# Maturing a Nanobody Against an OmpR/PhoB-Type Domain, One Variant at a Time

The target is an OmpR/PhoB-type domain-containing protein from the Microgenomates group; domains of this family typically bind DNA.

Target sequence: MDQQTLLTIGKRLKELEKLFNNLSIADINNQSKLRGKNKILLDHFENNKSKIINKDEIAEIIWDNPDVTDWAINQVISRFRKKLKKLGINPKRLETINNRGYMWN

Starting nanobody sequence: QVQLQESGGGLVQAGGSLRLSCAASGTIANVRYSGWYRQAPGKQREWVAGILSRGRTNYADFVKGRFTISRDNAKNTVFLQMNSLKPEDTAVYYCNRLIIIGGEYYWPWGKGTQVTVSS

Predicted structure:
Amino acid sequence: MDQQTLLTIGKRLKELEKLFNNLSIADINNQSKLRGKNKILLDHFENNKSKIINKDEIAEIIWDNPDVTDWAINQVISRFRKKLKKLGINPKRLETINNRGYMWN
Amino acid sequence: QVQLQESGGGLVQAGGSLRLSCAASGTIANVRYSGWYRQAPGKQREWVAGILSRGRTNYADFVKGRFTISRDNAKNTVFLQMNSLKPEDTAVYYCNRLIIIGGEYYWPWGKGTQVTVSS
């Protein structure tokens, strides 16, 4: 198998992965598999792909309060990543941006 | 149930201004976030501006001080004042809100309003 064929296969696999991720998110929403804080986070991140969302914004959307402790925010994000993994969604889609917040890809 | 409707779009020359409005109908109780987004043909929808429940605003880098998001809570309306418009601002503009009613989460989208900026 020549290198051009391998590059084409790699490109097609990436395209299929992207489609599969989008279908998985739609399925989760249609079946109401997320509730509470996790649903808020997923919907907000999905609506704001590639935006860096700082901890103050997370605190305001979750608790209506920007003065929530970093520990509480970190716990919510940690539980969100664990829930994504249980649902078969790659938790690396939520990237921590050092000293700025989080970005959903 | 909440329905959002954008208005105020249209055709404008480069350098001009438009003011978009996003009116909400239905019961509005706990609005945690309101945002403006835009989508040009063949491109992904991108975030433009947001306003949080306590009035904090933020903007995409490409806005560069040209747009201002604001709201009138008494009328359940969110605005986007767009100044110094450029042809690359041409897109359908959508509003979206995060609303909590009875402990349930809703993320309604408007149907969009066309903004066209001629050179």

Residues in both chains are numbered sequentially, so the nanobody numbers follow no antibody scheme. The structures and binding effects described here are model predictions, and experiments might show something different.

In the starting complex, the nanobody sat on a surface of the target that mixed acidic, polar and greasy residues. From CDR1, the binder's Arg32 hydrogen-bonded to the backbone of the target's Ile61 and Ile62, and Tyr33 rested on the target's His44. From CDR2, Leu52 covered the target's Glu57 and Glu60, Ser53 hydrogen-bonded to Asp64, Arg54 lay against Glu60 and Pro66, and Asn58 hydrogen-bonded to Glu57. From CDR3, Leu98 met the target's Ile61, Tyr105 met Gly36 and Ile40, and Trp107 met Asp43 and His44. Framework residues Tyr37, Trp47 and Trp109 touched the target's Asn48, Lys51 and Asn47.

Each variant below was compared with the template, meaning the best design up to that point.

## 1. S53R

The first variant carried S53R in CDR2, and its predicted affinity rose, so it became the template. Ser53 had made a hydrogen bond to the target's Asp64. Arg53 replaced that with a salt bridge to the same residue. The likely reason is charge: a positive side chain suits an acidic partner better than a small neutral one.

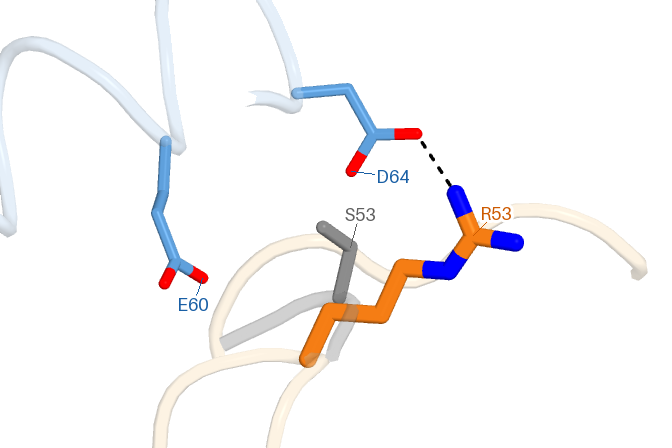
Close-up of S53R with the target's Glu60 and Asp64, showing the old side chain in gray, the new one in orange and the target's residues in blue. These views use one predicted model apiece and draw its polar contacts as dashes; the text goes by what most predictions agree on, which may be fewer bonds.

## 2. W107R

W107R, in CDR3, was predicted to destabilize the complex severely, and the template stayed as it was. Trp107 had lain against the target's Ile40, Asp43 and His44. With Arg107 the model found no reliable placement for the binder, so no new contacts can be read. Perhaps the loss of a broad aromatic surface mattered more than the added charge near Asp43.

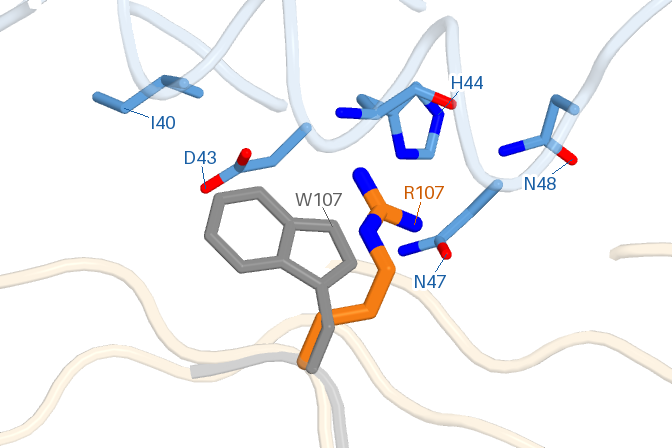
Close-up of W107R, laid onto the earlier design's pose, with the target's Ile40, Asp43, His44, Asn47 and Asn48.

## 3. Y33H

The Y33H mutation in CDR1 was expected to hurt binding badly and was not kept. Tyr33 had touched the target's His44 and Glu57 and hydrogen-bonded to Lys51. His33 kept the His44 contact and the Lys51 hydrogen bond but lost Glu57. That single lost contact seems too little to account for so large a predicted drop.

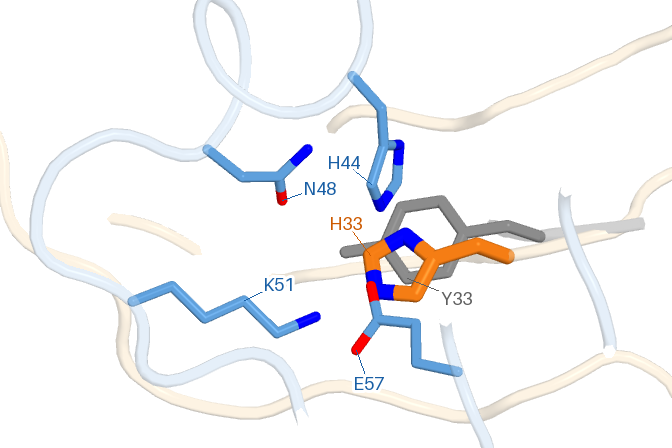
Close-up of Y33H with the target's His44, Asn48, Lys51 and Glu57.

## 4. R56K + N96R

This variant joined R56K in CDR2 to N96R in CDR3. Predicted binding was far weaker, and the template was unchanged. Arg56 had formed a salt bridge with the target's Asp56, while Asn96 had only grazed Asn47. The model gave no trustworthy pose for the pair. Lysine keeps the positive charge, so charge alone does not explain the result, and the two mutations cannot be separated here.

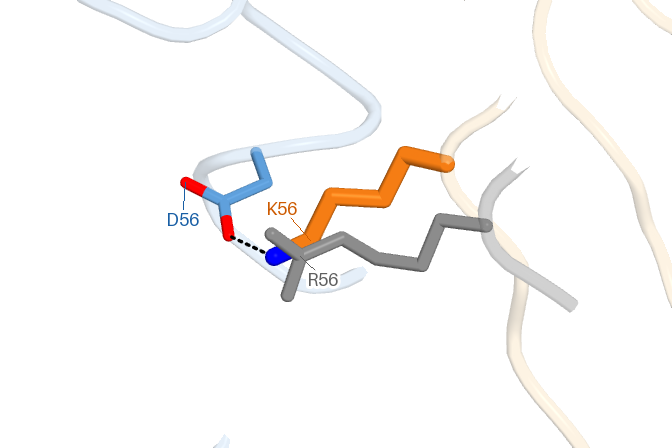
Close-up of R56K with the target's Asp56.

## 5. N96H

N96H was tested alone, and predicted affinity fell sharply; the mutation was dropped. Asn96 made only slight contact with the target's Asn47, and the variant had no dependable pose to compare. The contacts therefore do not explain why this position was so sensitive.

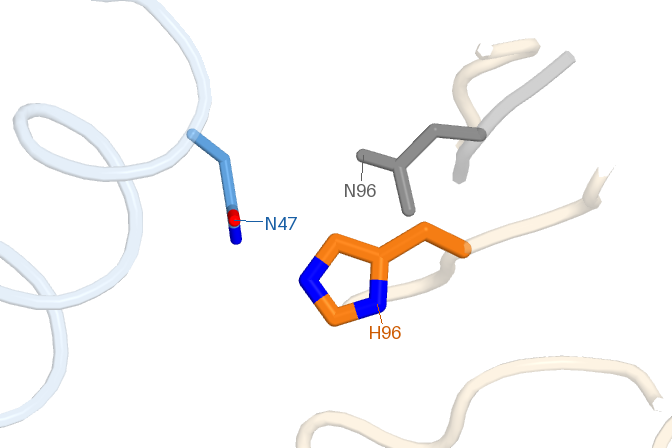
Close-up of N96H with the target's Asn47.

## 6. Y33F

With Y33F, predicted binding was weaker, though not drastically so, and the template stood. Phe33 still lay against the target's His44 but lost both the contact with Glu57 and the hydrogen bond to Lys51. Elsewhere, the binder's Arg32 gained a salt bridge with Asp64, and Tyr105 gained a hydrogen bond to the backbone of Ile61. These gains did not make up the difference. Phenylalanine lacks tyrosine's hydroxyl, which probably accounts for the missing hydrogen bond.

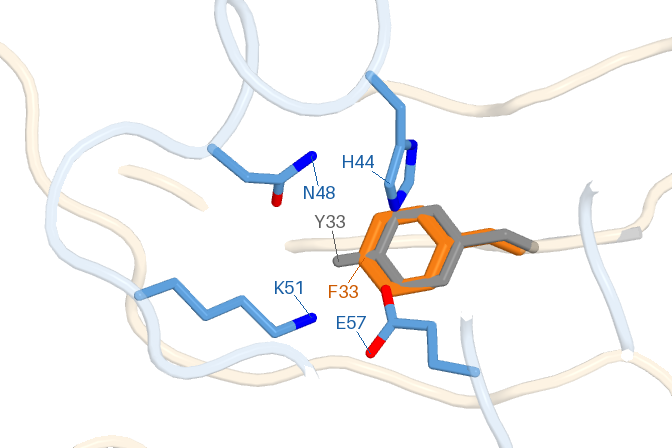
Close-up of Y33F with the target's His44, Asn48, Lys51 and Glu57.

## 7. R32L + N96I

R32L in CDR1 and N96I in CDR3 were made together, and the pair was predicted to destabilize the complex strongly. Neither was carried forward. Arg32 had hydrogen-bonded to the backbone of the target's Ile61 and touched Ile61 and Asp64; Asn96 had only skimmed Asn47. No confident placement emerged for the variant. Leucine can neither form that hydrogen bond nor pair with an acid, but N96I may have contributed as well.

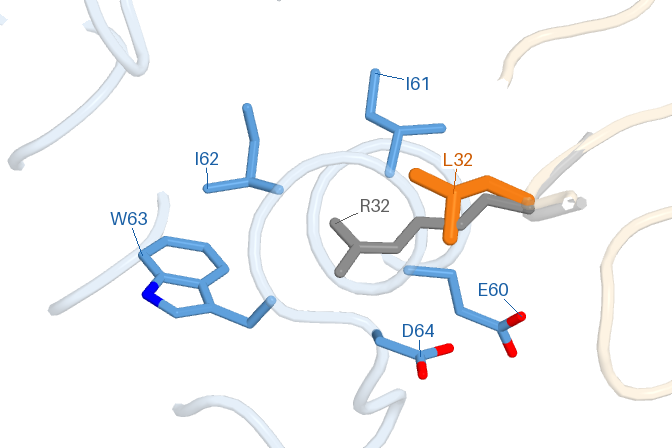
Close-up of R32L, laid onto the earlier design's pose, with the target's Glu60, Ile61, Ile62, Trp63 and Asp64.

## 8. L52F

L52F, in CDR2, was expected to help, and it joined S53R in the template. Leu52 had covered the target's Glu57 and Glu60; Phe52 kept both and added Ile61. Around it, the binder's Tyr33 also reached Ile61, Tyr37 reached Asn47, and Arg56 formed a salt bridge with Glu60. In exchange, Arg54 lost a hydrogen bond to the backbone of Asp64, and Trp107 lost its contact with Ile40. The larger aromatic ring probably helped by covering more of the surface.

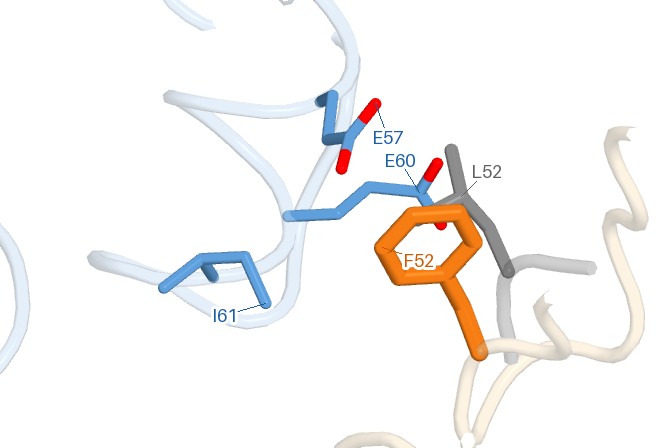
Close-up of L52F with the target's Glu57, Glu60 and Ile61.

## 9. R32F

R32F put an aromatic ring at position 32, this time with no second mutation. Predicted affinity collapsed, and the template kept its arginine. Arg32 had hydrogen-bonded to the backbone of the target's Ile61 and Ile62 and lain against Ile61 and Asp64. The variant gave no reliable pose. Phenylalanine offers bulk but neither charge nor hydrogen bonding, which may be why it could not stand in for arginine.

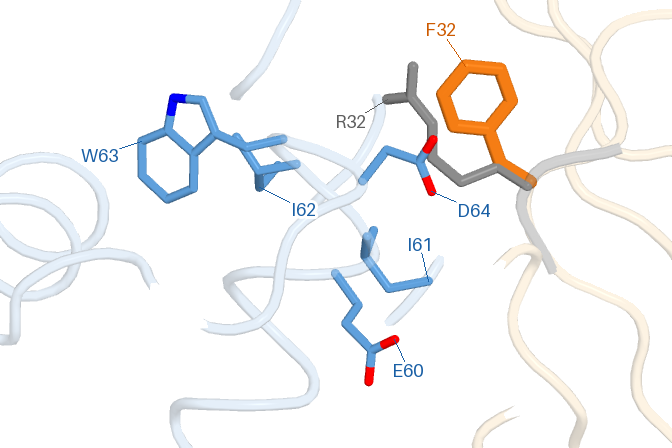
Close-up of R32F, laid onto the earlier design's pose, with the target's Glu60, Ile61, Ile62, Trp63 and Asp64.

## 10. W107R

The same W107R mutation was tried again, now on the template holding Arg53 and Phe52. Once more it was predicted to hurt binding greatly, and it was set aside. Trp107 now touched only the target's His44, yet replacing it still left the model without a dependable pose. The new CDR2 residues had evidently not made arginine acceptable here.

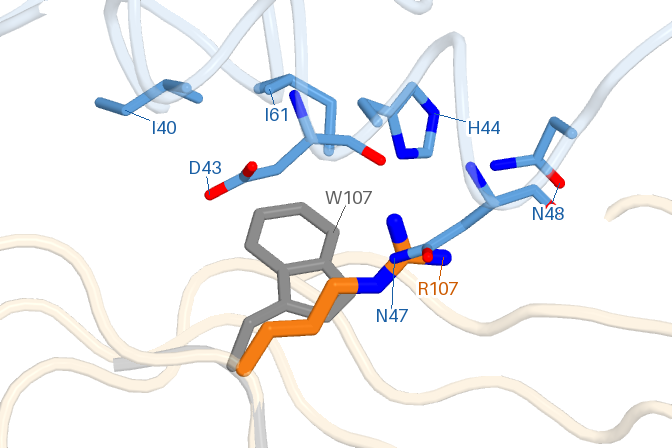
Close-up of W107R, laid onto the earlier design's pose, with the target's Ile40, Asp43, His44, Asn47, Asn48 and Ile61.

## 11. R56Q

R56Q weakened predicted binding, and Arg56 was retained. Arg56 had held a salt bridge with the target's Glu60, whereas Gln56 made only marginal contact with it. The binder's Asn96 gained a hydrogen bond to Asn47, without restoring the template's level. Glutamine is polar but uncharged, so the lost charge pairing is the likely cause.

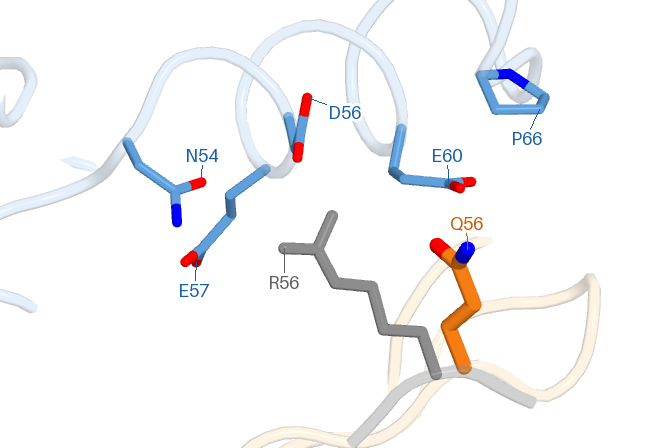
Close-up of R56Q with the target's Asn54, Asp56, Glu57, Glu60 and Pro66.

## 12. R53G + R56P

R53G and R56P removed two CDR2 arginines at once. The variant was predicted to bind less well, and the template did not change. Gone were the salt bridges from Arg53 to the target's Asp64 and from Arg56 to Glu60. The neighboring Arg54 partly compensated with a salt bridge to Glu60 and contact with Asp64, and Asn96 hydrogen-bonded to Asn47. Losing two positive charges beside acidic residues fits the decline, though the share of each mutation is unknown.

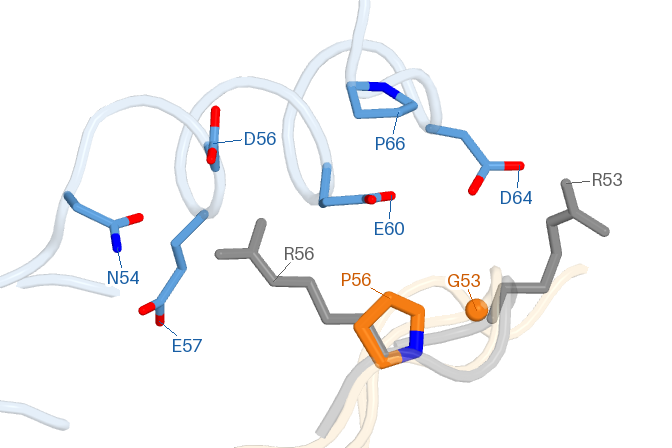
Close-up of R56P and R53G with the target's Asn54, Asp56, Glu57, Glu60, Asp64 and Pro66.

## 13. L98Q

L98Q, in CDR3, was expected to be highly damaging, so Leu98 stayed. Leu98 had rested against the target's Ile61, and the glutamine variant had no pose firm enough to read. A plausible reason is polarity: glutamine is a poorer match than leucine for a greasy isoleucine.

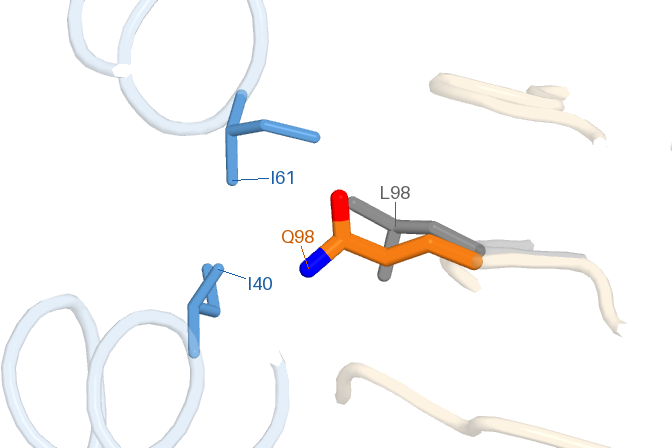
Close-up of L98Q, laid onto the earlier design's pose, with the target's Ile40 and Ile61.

## 14. Y105A + W107R

Here W107R returned alongside Y105A, also in CDR3. Together they were predicted to stabilize the complex, and both entered the template. Arg107 touched the target's Asp43, His44 and Asn47, with a salt bridge to Asp43 and a hydrogen bond to His44. Ala105 kept Tyr105's contact with Ile40 and added Asp43.

Nearby, the binder's Glu104 formed a salt bridge with Lys39, Ile100 met Ile40, and Arg54 met Asp64. Arg32 lost its hydrogen bond to the backbone of Ile62, Tyr33 its contact with Ile61, and Tyr37 its contact with Asn47. Because W107R had fared badly alone, the smaller Ala105 may have made room for it, but Y105A was never tested by itself.

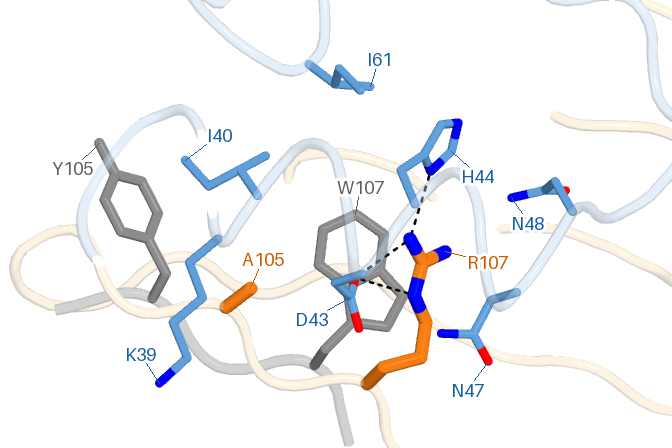
Close-up of W107R and Y105A with the target's Lys39, Ile40, Asp43, His44, Asn47, Asn48 and Ile61.

## 15. R54L + G103S

The R54L + G103S variant lowered predicted affinity and was not adopted. Arg54 had lain against the target's Asp64; Leu54 only brushed Glu60, Asp64, Asn65 and Pro66. Position 103 made slight contact before and after. Swapping a positive side chain for a greasy one beside Asp64 may explain the loss, but G103S cannot be ruled out.

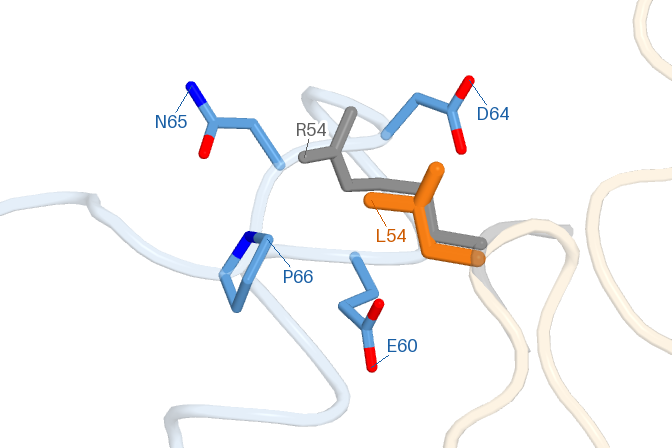
Close-up of R54L with the target's Glu60, Asp64, Asn65 and Pro66.

## 16. N58W + R107N

N58W in CDR2 came with R107N in CDR3, and predicted binding was much weaker; the template held. Trp58 touched the target's Asn54 and Glu57 but lost Asn58's hydrogen bond to Glu57. Asn107 kept only the contact with Asp43, without the salt bridge or the His44 hydrogen bond.

Salt bridges from the binder's Arg56 to Glu60 and Glu104 to Lys39 also vanished, as did Ala105's contact with Asp43. New hydrogen bonds from Arg32 to the backbone of Ile62 and from Asn96 to Asn47, plus contact between Leu98 and Ile40, did not offset this. The lost charge pairs probably mattered, but blame cannot be divided between the mutations.

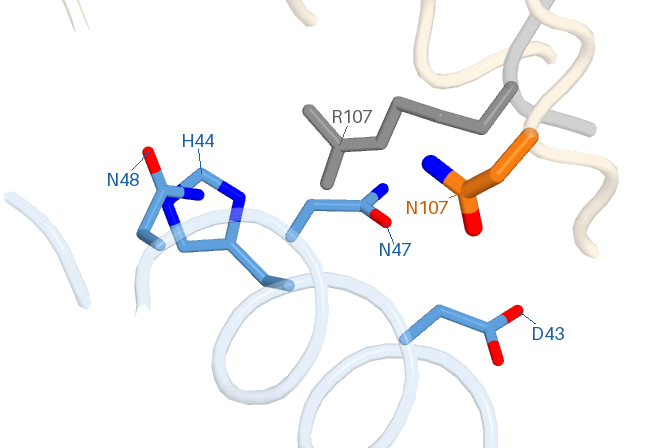
Close-up of R107N with the target's Asp43, His44, Asn47 and Asn48.

## 17. N58V

N58V tested position 58 alone, and it was predicted to destabilize the complex heavily. Asn58 remained in the template. Its hydrogen bond to the target's Glu57 disappeared, and Val58 held no lasting contact with the target. Valine's side chain cannot hydrogen-bond, which likely contributed.

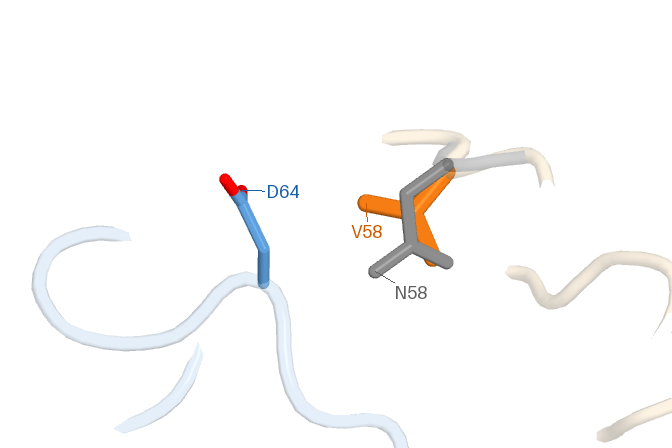
Close-up of N58V, with the old binder laid onto the new pose, and the target's Asp64.

## 18. A105Y + R107S

A105Y restored the original tyrosine while R107S introduced a small polar residue. The pair was expected to hurt, and the template was kept. Tyr105 touched the target's Ile40 but not Asp43. Ser107 hydrogen-bonded to Asn47, losing the Asp43 salt bridge and the His44 hydrogen bond. The binder's Ile100 and Glu104 also lost their partners, Ile40 and Lys39, while Arg32 and Asn96 gained hydrogen bonds to the backbone of Ile62 and to Asn47. Serine's small, uncharged side chain may be part of the reason, though A105Y could be too.

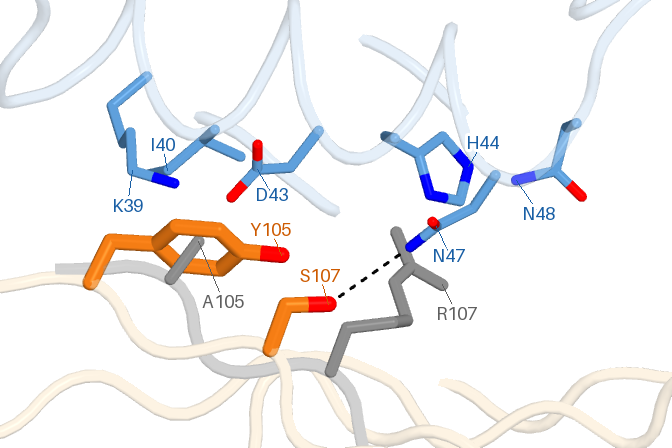
Close-up of R107S and A105Y with the target's Lys39, Ile40, Asp43, His44, Asn47 and Asn48.

## 19. R107Y

R107Y left predicted affinity about level with the template, which was therefore retained. Tyr107 still touched the target's Asp43, His44 and Asn47 and kept the His44 hydrogen bond, but not the salt bridge with Asp43. The binder's Glu104 lost its salt bridge with Lys39, Ala105 its contact with Asp43, and Arg32 its contact with Ile61, while Arg32 gained a hydrogen bond to the backbone of Ile62. Tyrosine's size and polarity may largely have made up for the missing charge.

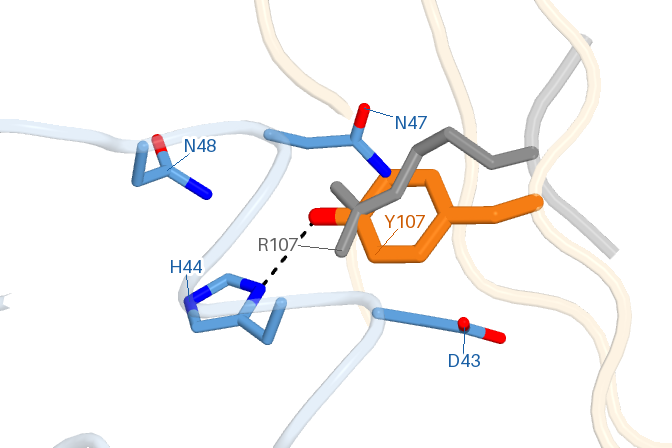
Close-up of R107Y with the target's Asp43, His44, Asn47 and Asn48.

## The final design

The best design overall was the variant from step 14, carrying L52F + S53R + Y105A + W107R. Its predicted affinity was far higher than that of the starting nanobody.

Final nanobody sequence: QVQLQESGGGLVQAGGSLRLSCAASGTIANVRYSGWYRQAPGKQREWVAGIFRRGRTNYADFVKGRFTISRDNAKNTVFLQMNSLKPEDTAVYYCNRLIIIGGEAYRPWGKGTQVTVSS

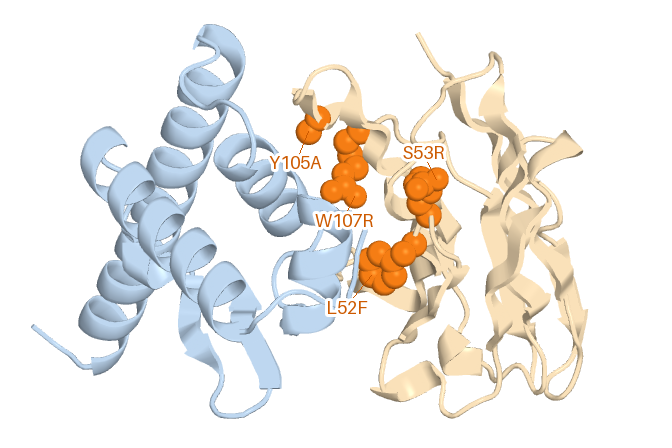
The whole final complex, with the target in pale blue, the binder in pale orange and the side chains that differ from the start as orange spheres.

## What this target wants from a binder

The predictions favor positive side chains in CDR2 facing the target's acidic Glu60 and Asp64. Arginine at 53 outdid serine, and arginine at 56 outdid glutamine. Arginine at 54 also looks useful, although its only replacement, leucine, was tested with a second mutation. Position 52 favored a large aromatic residue, phenylalanine, over leucine.

Three polar positions are best left alone: Arg32, which reaches the backbone of Ile61; Tyr33, for which neither phenylalanine nor histidine sufficed; and Asn58, which hydrogen-bonds to Glu57. Leu98 should stay greasy against Ile61. Asn96 also tolerated no tested change, for reasons the contacts do not reveal.

At position 107, context decides. Arginine was predicted to fail beside Tyr105 but to succeed beside Ala105, where tyrosine did equally well. What seems to matter is a sizeable side chain that can reach Asp43 and His44; the smaller asparagine and serine fared worse, though always with another mutation present. The predictions thus advise against stripping charge from CDR2, placing a polar residue at 98, or changing 107 without regard to 105.